# Side-chain replacements in a minibinder against a hemerythrin-like protein

The site on this hemerythrin-like metal-binding protein from Ruminiclostridium posed a problem of mixed chemistry. Greasy side chains lay among small polar groups, charged residues and loop backbone, so a binder had to cover the nonpolar surface without leaving the polar groups unpaired.

Target sequence: MAAIQWRDSYMIGIKEIDDQHKQLFDAVDKLFAACSQGKGKEEVGNTLKFLEEYTKVHFTDEQQLHIKFNYPERLNHRNVHDNFLKNFEKLKQEFDEKGAGVLFVSTVNKLFVDWLIKHIGSMDKAFATYVKEQQK

Starting minibinder, 82 residues: DEDDRIRNLAAIARENPELAAGFVREEIRRIRRSRDRRFREERGRRLARVLLYFRRYNRRLARRLVREAGGLVPEALRRILQ

All structures and outcomes here were computed by a structure prediction model, and none was tested experimentally.

At the start, the binder's first helix ran past target Ser106 and Asn109. Its second faced target Phe32, Ser36 and Val102, and its third reached target Val102 and Leu103. A script chose the replacements, all in the binder, and each step was made on and compared with the working design, the best so far.

## Step 1: p.Glu15Arg and p.Arg46Lys

The modelled interaction got weaker with p.Glu15Arg and p.Arg46Lys, and the starting design stayed. Binder Glu15, in the first helix, had rested against target Met1 and Ala2, and Arg46, in the third, against target Val102 and Leu103. One replacement reversed a charge and the other kept it, but the variant could not be placed reliably, so its contacts offered no explanation.

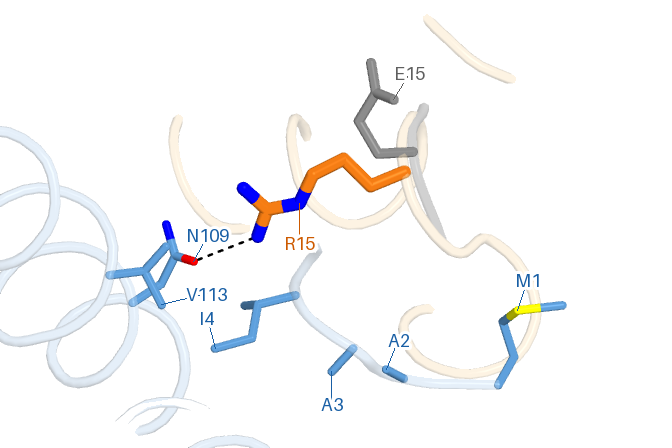
Binder p.Glu15Arg near target Met1, Ala2 and Ala3, with the old side chain gray, the new one orange and target residues blue. Throughout, dashed lines are the polar contacts of just the one model drawn; some don't hold up in repeat predictions, and the text doesn't count them.

## Step 2: p.Phe23Leu and p.Glu27Tyr

The variant with p.Phe23Leu and p.Glu27Tyr was predicted to bind more weakly and was dropped. In the second helix, binder Phe23 had covered target Phe32, Cys35, Ser36 and Val105, while Glu27 lay against target Val102. Leucine might have underfilled that patch, or tyrosine crowded its edge, but the new binding position was too uncertain to tell.

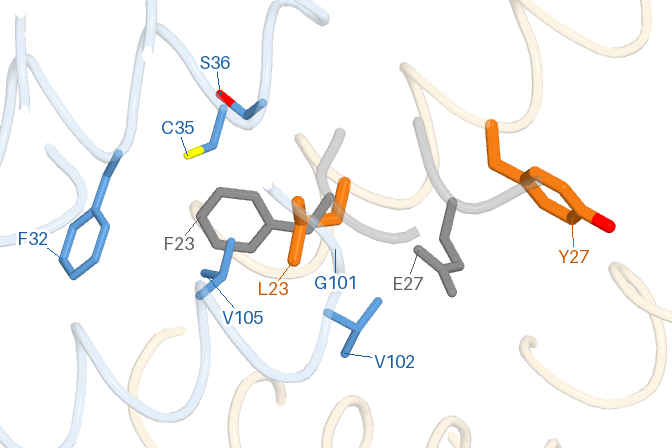
Binder p.Phe23Leu and p.Glu27Tyr with target Phe32, Cys35, Ser36, Val102 and Val105.

## Step 3: p.Glu2Arg and p.Arg43Lys

Together, p.Glu2Arg and p.Arg43Lys weakened the modelled interaction and were set aside. Binder Glu2, early in the first helix, had leaned on target Leu103, and Arg43, in the third, had grazed target Lys98 and Gly101. A positive charge suits a helix's amino end less well than a negative one, though no dependable arrangement emerged to support that reading.

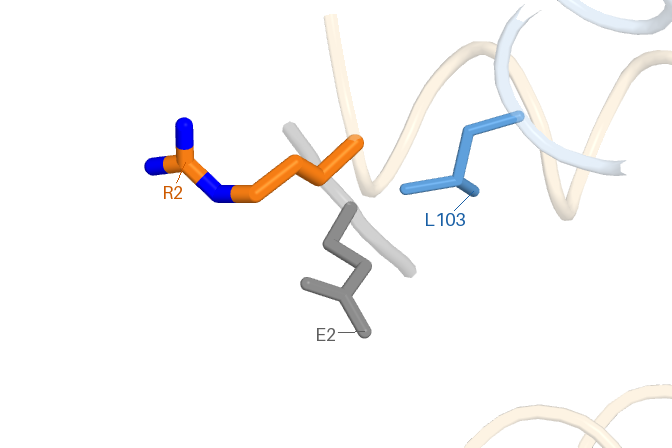
Binder p.Glu2Arg beside target Leu103, with the variant laid onto the earlier design's pose.

## Step 4: p.Glu2Asp and p.Leu19Gln

Predicted binding was weaker after p.Glu2Asp and p.Leu19Gln, so neither was kept. Aspartate shortened the side chain that had reached target Leu103. Binder Leu19, in the second helix, had met target Phe32 and hydrogen-bonded through its backbone to target Ser36. A polar amide was plausibly a poorer partner for that ring, but the variant's placement was unreliable.

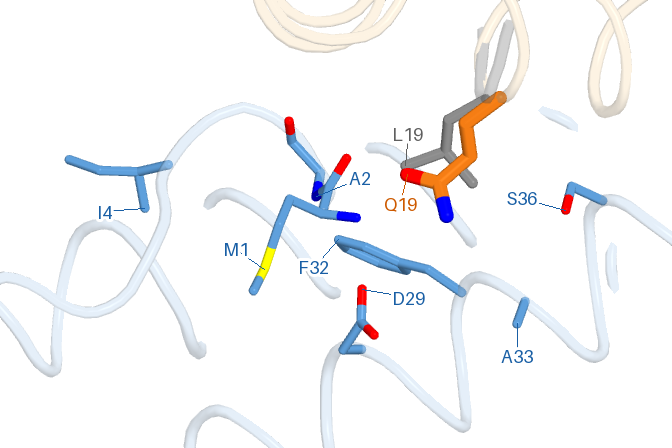
Binder p.Leu19Gln near target Phe32, Ala33 and Ser36.

## Step 5: p.Asn8Ser and p.Arg46Ile

With p.Asn8Ser and p.Arg46Ile, the binder was predicted to bind much more tightly, and this became the working design. Binder Asn8, in the first helix, had hydrogen-bonded to target Asn109 and the backbone of target Ser106. Ser8 bonded to target Asn109 through both backbone and side chain, reached target Asp114 with its hydroxyl and nestled against target Lys110. Nearby, binder Arg5 traded its bonds to target Leu103 and Ser106 for close contact with target Ser106, Thr107 and Lys110.

Binder Ile46 only brushed target Val102 and Leu103, but it removed a charge from beside them. A closer-fitting first helix and a less polar third could both have helped, and their shares could not be separated.

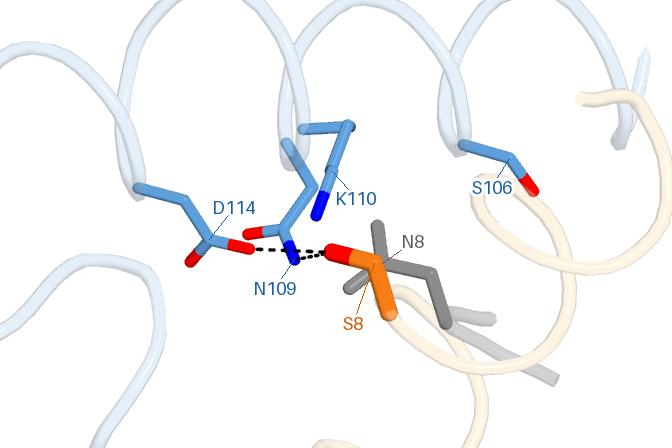
Binder p.Asn8Ser with target Ser106, Asn109, Lys110 and Asp114.

## Step 6: p.Phe23Tyr and p.Glu27Gln

The modelled interaction became much weaker with p.Phe23Tyr and p.Glu27Gln, which were discarded. Binder Phe23 had still covered the patch around target Phe32, and Glu27 had by then acquired a hydrogen bond to the backbone of target Val102. Tyrosine may have buried an unpaired hydroxyl, and glutamine is a weaker acceptor than glutamate. Both ideas remained guesses, as the complex could not be modelled with confidence.

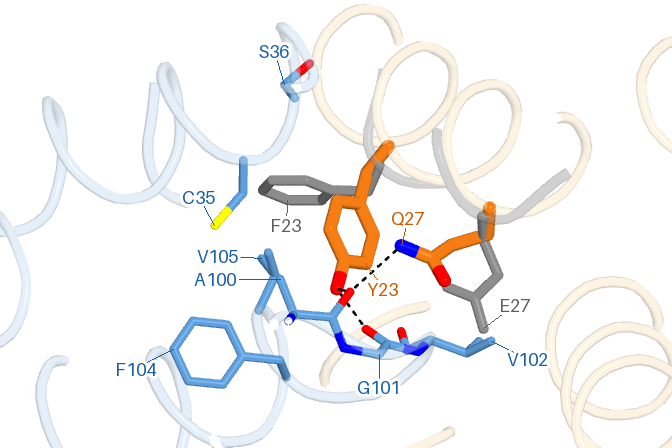
Binder p.Phe23Tyr and p.Glu27Gln near target Cys35, Ser36, Val102 and Val105.

## Step 7: p.Glu26Ala and p.Arg30Phe

The pair p.Glu26Ala and p.Arg30Phe made the modelled interaction much stronger, and both entered the working design. In the second helix, binder Glu26 had lain against target Gln37 and Gly38, whereas Ala26 just skimmed target Cys35, Ser36 and Gly38. Binder Arg30 had hydrogen-bonded to the backbone of target Ala100, and Phe30 instead lay over target Ala100 and Gly101.

Binder Arg43 took up a bond to that Ala100 backbone, Leu9 met target Asn109, and Asn16 bonded to the backbone of target Met1. A flat ring probably suited a loop with so little side-chain bulk, although trimming the glutamate may have mattered as much.

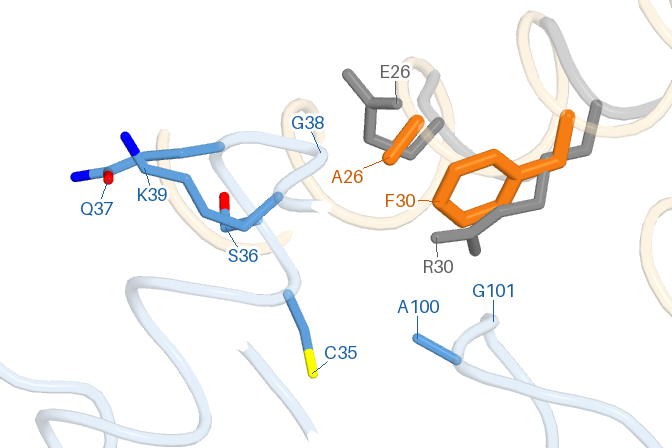
Binder p.Arg30Phe and p.Glu26Ala with target Gln37, Gly38, Ala100 and Gly101.

## Step 8: p.Arg5Ala and p.Arg14Lys

Predicted binding was essentially unchanged by p.Arg5Ala and p.Arg14Lys, and the working design stood. Binder Arg5 had formed a salt bridge with target Glu94, hydrogen-bonded to target Thr107 and touched target Ser106 and Lys110. Ala5 kept only Ser106, and position 14, also in the first helix, had no lasting contact either way. The arginine's bonds seemed to be worth little, perhaps because water competed for them.

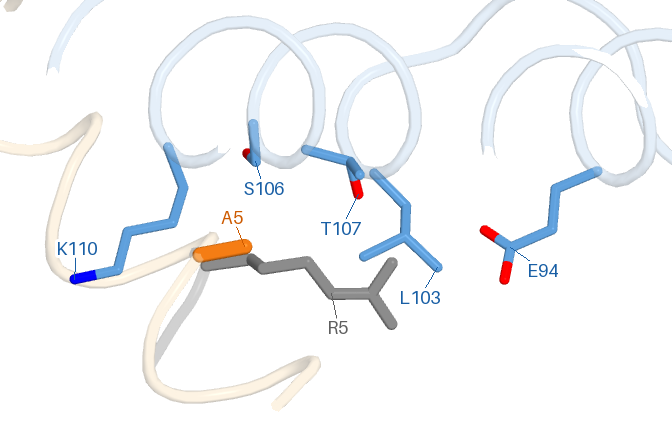
Binder p.Arg5Ala with target Glu94, Ser106, Thr107 and Lys110.

## Step 9: p.Arg5Ala and p.Ile12Arg

Combining p.Arg5Ala with p.Ile12Arg gave weaker predicted binding, and the pair was rejected. Binder Ala5 touched target Ser106 and Lys110. Further along the first helix, Ile12 had rested on target Ala3, while Arg12 hydrogen-bonded to target Asn109. Binder Ser8 gained a bond to target Asp114 but lost its backbone bond to Asn109 and its contact with Lys110, and Leu9 left Asn109. Since Ala5 had been tolerated in step 8, Arg12 was the likelier cause.

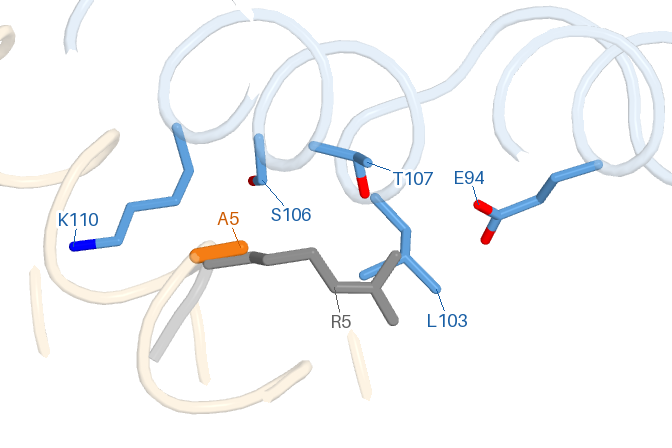
Binder p.Arg5Ala near target Glu94, Ser106 and Lys110.

## Step 10: p.Leu19Phe and p.Phe30Met

A large drop in predicted binding followed p.Leu19Phe and p.Phe30Met, and neither was retained. Binder Phe19 kept the leucine's contacts with target Ala3, Phe32 and Ser36 and added target Ala33. Met30, however, hardly reached the target loop that Phe30 had covered, and binder Arg43 lost its bonds to the backbone of target Lys98 and Ala100. That loosening was a plausible cause, though extra bulk at position 19 could also have shifted the helix.

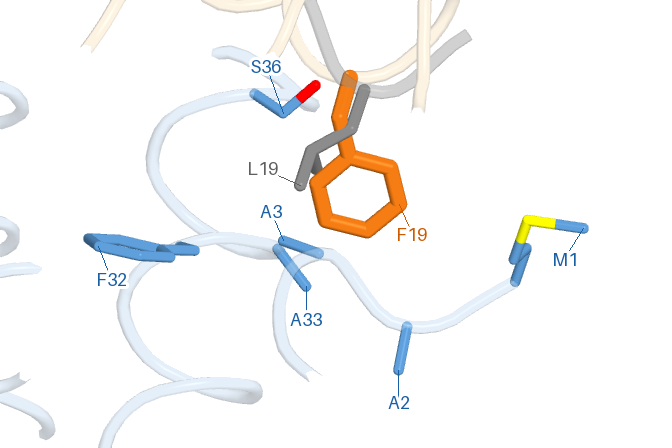
Binder p.Leu19Phe with target Ala3, Phe32, Ala33 and Ser36.

## Step 11: p.Ile12Arg and p.Val73Ala

The binder carrying p.Ile12Arg and p.Val73Ala was predicted to bind more weakly and went no further. Arg12 again exchanged contact with target Ala3 for a hydrogen bond to target Asn109, and binder Ser8 bonded to target Asp114 while leaving target Lys110. Position 73 sat in a binder loop with no regular target contact, so any effect there was presumably indirect.

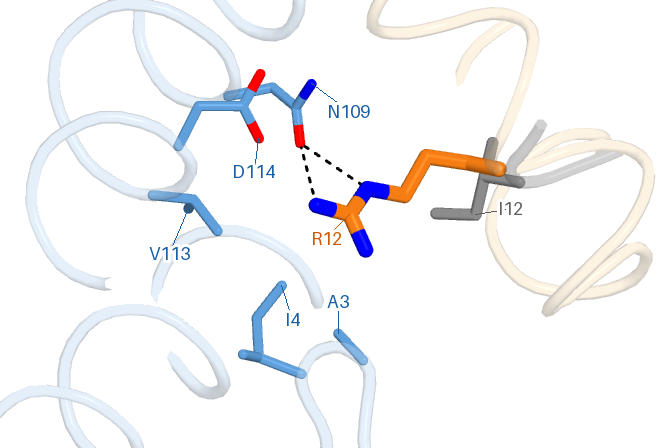
Binder p.Ile12Arg with target Ala3, Asn109 and Asp114.

## Step 12: p.Ile12Arg and p.Leu77Tyr

With p.Ile12Arg and p.Leu77Tyr, the modelled interaction got far weaker, leaving the working design in place. Binder Arg12 bonded to target Asn109, and Ser8 and Leu9 rearranged as in step 9. Position 77, in the fifth helix, stayed clear of the target. Tyrosine there may have strained the binder's fold, but the contacts did not explain the larger loss.

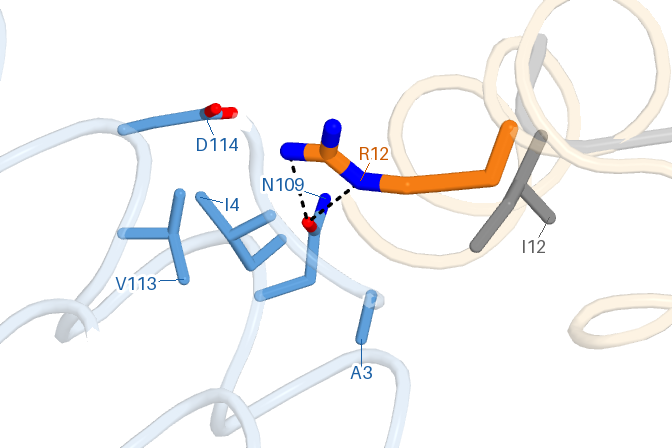
Binder p.Ile12Arg near target Ala3, Ile4, Asn109 and Asp114.

## Step 13: p.Glu2Tyr and p.Leu19Val

Introducing p.Glu2Tyr and p.Leu19Val lowered predicted binding, so both were dropped. Binder Tyr2 settled against target Leu103, which Glu2 had been only grazing. Val19 kept target Ala3 and the backbone bond to target Ser36 but no longer reached target Phe32, and binder Ile12 lost target Ala3. Valine was probably too short, and its branching also suits a helix less well.

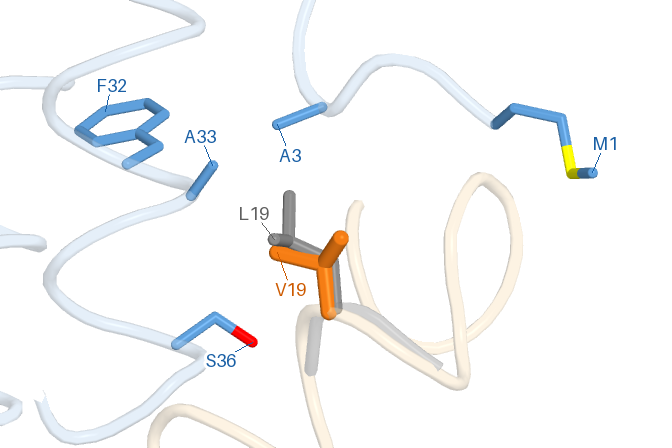
Binder p.Leu19Val with target Ala3, Phe32 and Ser36.

## Step 14: p.Asp1Ser and p.Arg5Ala

The variant with p.Asp1Ser and p.Arg5Ala was predicted to bind more tightly and became the working design. Binder position 1, just before the first helix, made no lasting target contact. Ala5 again kept only target Ser106, binder Ile12 left target Ala3, and binder Asn16 moved its bond from the backbone of target Met1 to that of Ala2. The contacts did not account for the gain. Comparison with step 8 hinted at a contribution from Ser1, though it was never tried alone.

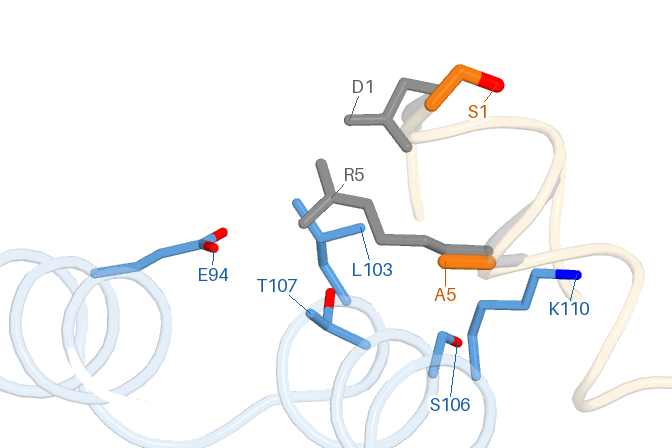
Binder p.Arg5Ala and p.Asp1Ser with target Glu94, Leu103, Ser106, Thr107 and Lys110.

## Step 15: p.Ile12Arg and p.Leu52Ile

The modelled interaction weakened under p.Ile12Arg and p.Leu52Ile, and the variant was discarded. Binder Ile12 by now had no persistent target contact, nor did position 52 in the third helix. Arg12 added a bond to target Asn109, yet binder Ser8 lost its backbone bond to that residue and its contact with target Lys110, and Leu9 withdrew from Asn109. This suggested that arginine cost something by disturbing its neighbours.

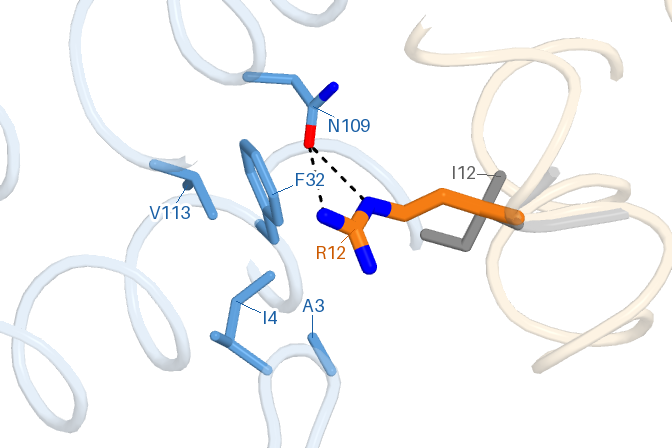
Binder p.Ile12Arg near target Ala3, Phe32, Asn109 and Val113.

## Step 16: p.Ile12Arg and p.Ala62Phe

Pairing p.Ile12Arg with p.Ala62Phe also led to weaker predicted binding, and the working design stayed. Binder Arg12 lay against target Asn109, hydrogen-bonded to it and formed a salt bridge with target Asp114. Phe62, in the fourth helix, remained off the target. Binder Ser8 again lost its backbone bond to target Asn109 and its contact with target Lys110, and the new ion pair apparently did not compensate.

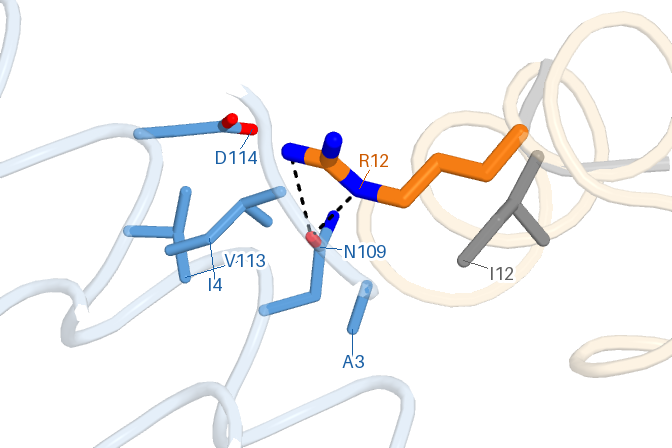
Binder p.Ile12Arg with target Asn109, Val113 and Asp114.

## Step 17: p.Ala26Gly and p.Ile46Ala

After p.Ala26Gly and p.Ile46Ala, the binder was predicted to bind far more weakly, and neither was kept. Gly26 lost the alanine's light contact with the target, while Ala46, like Ile46, still touched target Leu103. Binder Glu27 lost its bond to the backbone of target Val102, and Phe30 left target Ala100. Glycine may have loosened the second helix, and alanine offered less nonpolar surface on the third.

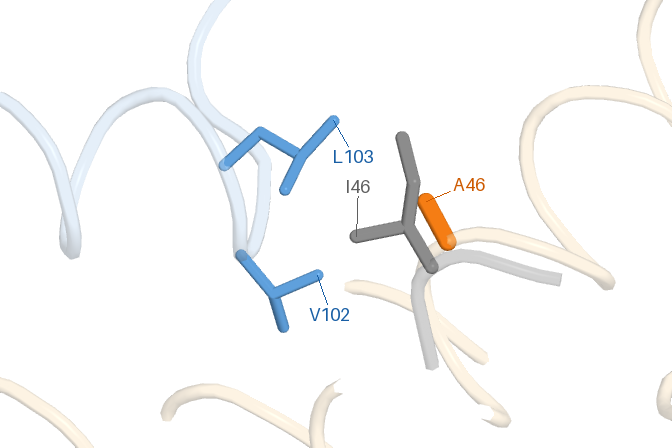
Binder p.Ile46Ala beside target Val102 and Leu103.

## Step 18: p.Glu18Tyr and p.Arg29Tyr

Predicted binding fell sharply with p.Glu18Tyr and p.Arg29Tyr, so both were rejected. In the second helix, binder Tyr18 merely brushed target Ser36, as Glu18 had, and Tyr29 lost the arginine's slight contact with target Gln37 and Gly38. Binder Glu42 gained a salt bridge with target Lys98, but Glu27 lost its bond to target Val102 and Phe30 left target Ala100. The rings seemed to unsettle the helix while covering nothing new.

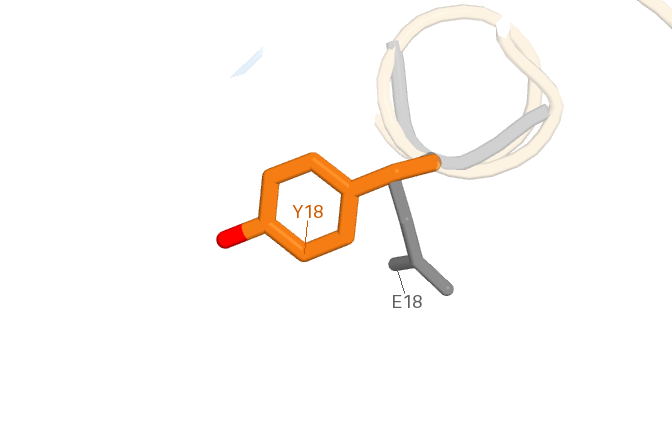
Binder p.Glu18Tyr, with no target residue close enough to be drawn.

## Step 19: p.Phe23Ile and p.Arg29Lys

The modelled interaction got weaker with p.Phe23Ile and p.Arg29Lys, which were not adopted. Binder Ile23 kept target Ser36 and Val105 and gained Val102, but fell short of Phe32 and Cys35. Lys29 had no regular target contact. Losing the ring's reach was the likelier cause, consistent with the leucine variant in step 2.

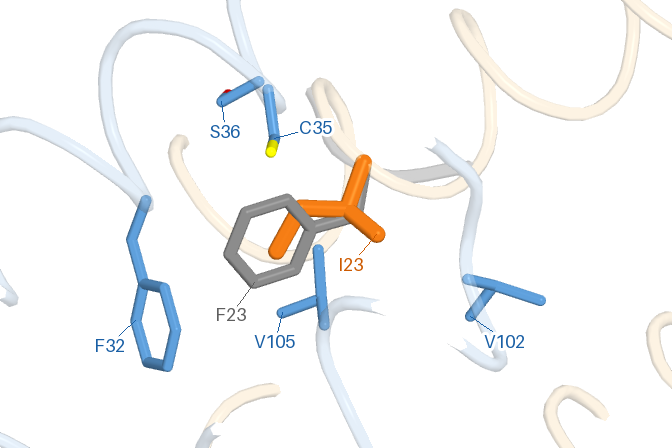
Binder p.Phe23Ile with target Phe32, Cys35, Ser36, Val102 and Val105.

## The resulting design

The best design was that of step 14, carrying p.Asp1Ser, p.Arg5Ala, p.Asn8Ser, p.Glu26Ala, p.Arg30Phe and p.Arg46Ile. It was predicted to bind much more tightly than the start, with a confidently modelled interface.

Final sequence: SEDDAIRSLAAIARENPELAAGFVRAEIRFIRRSRDRRFREERGRILARVLLYFRRYNRRLARRLVREAGGLVPEALRRILQ

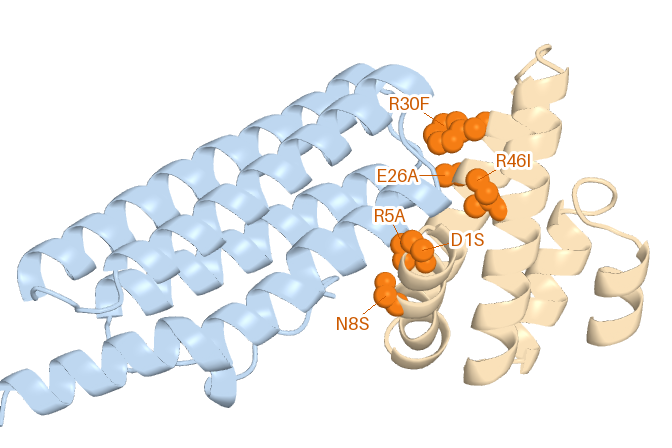
The whole final complex, with the target pale blue, the binder pale orange and side chains that differ from the start as orange spheres.

## What this target wanted from a binder

The predictions favored a largely nonpolar centre, with the caution that every replacement was tried in a pair. Binder Leu19 and Phe23 covered target Phe32, and Phe30 lay against the target loops at Gly38 and Ala100, with a small Ala26 alongside. Binder Leu9 met target Val105, Ser106 and Asn109, while Ile46 and Val50 covered target Leu103 and Val102.

The favored polar contacts were a small Ser8 bonded to target Asn109, and binder Asn16, Glu27 and Arg43 bonded to target backbone. Alanine sufficed at binder position 5, with no need for a salt bridge.

The predictions disfavored variants with arginine at binder position 12, any tested substitute for Leu19 or Phe23, methionine at 30, glycine at 26 paired with alanine at 46, or tyrosines at 18 and 29. New contacts did not pay when they came with a loss of the existing fit around target Asn109 or Ala100.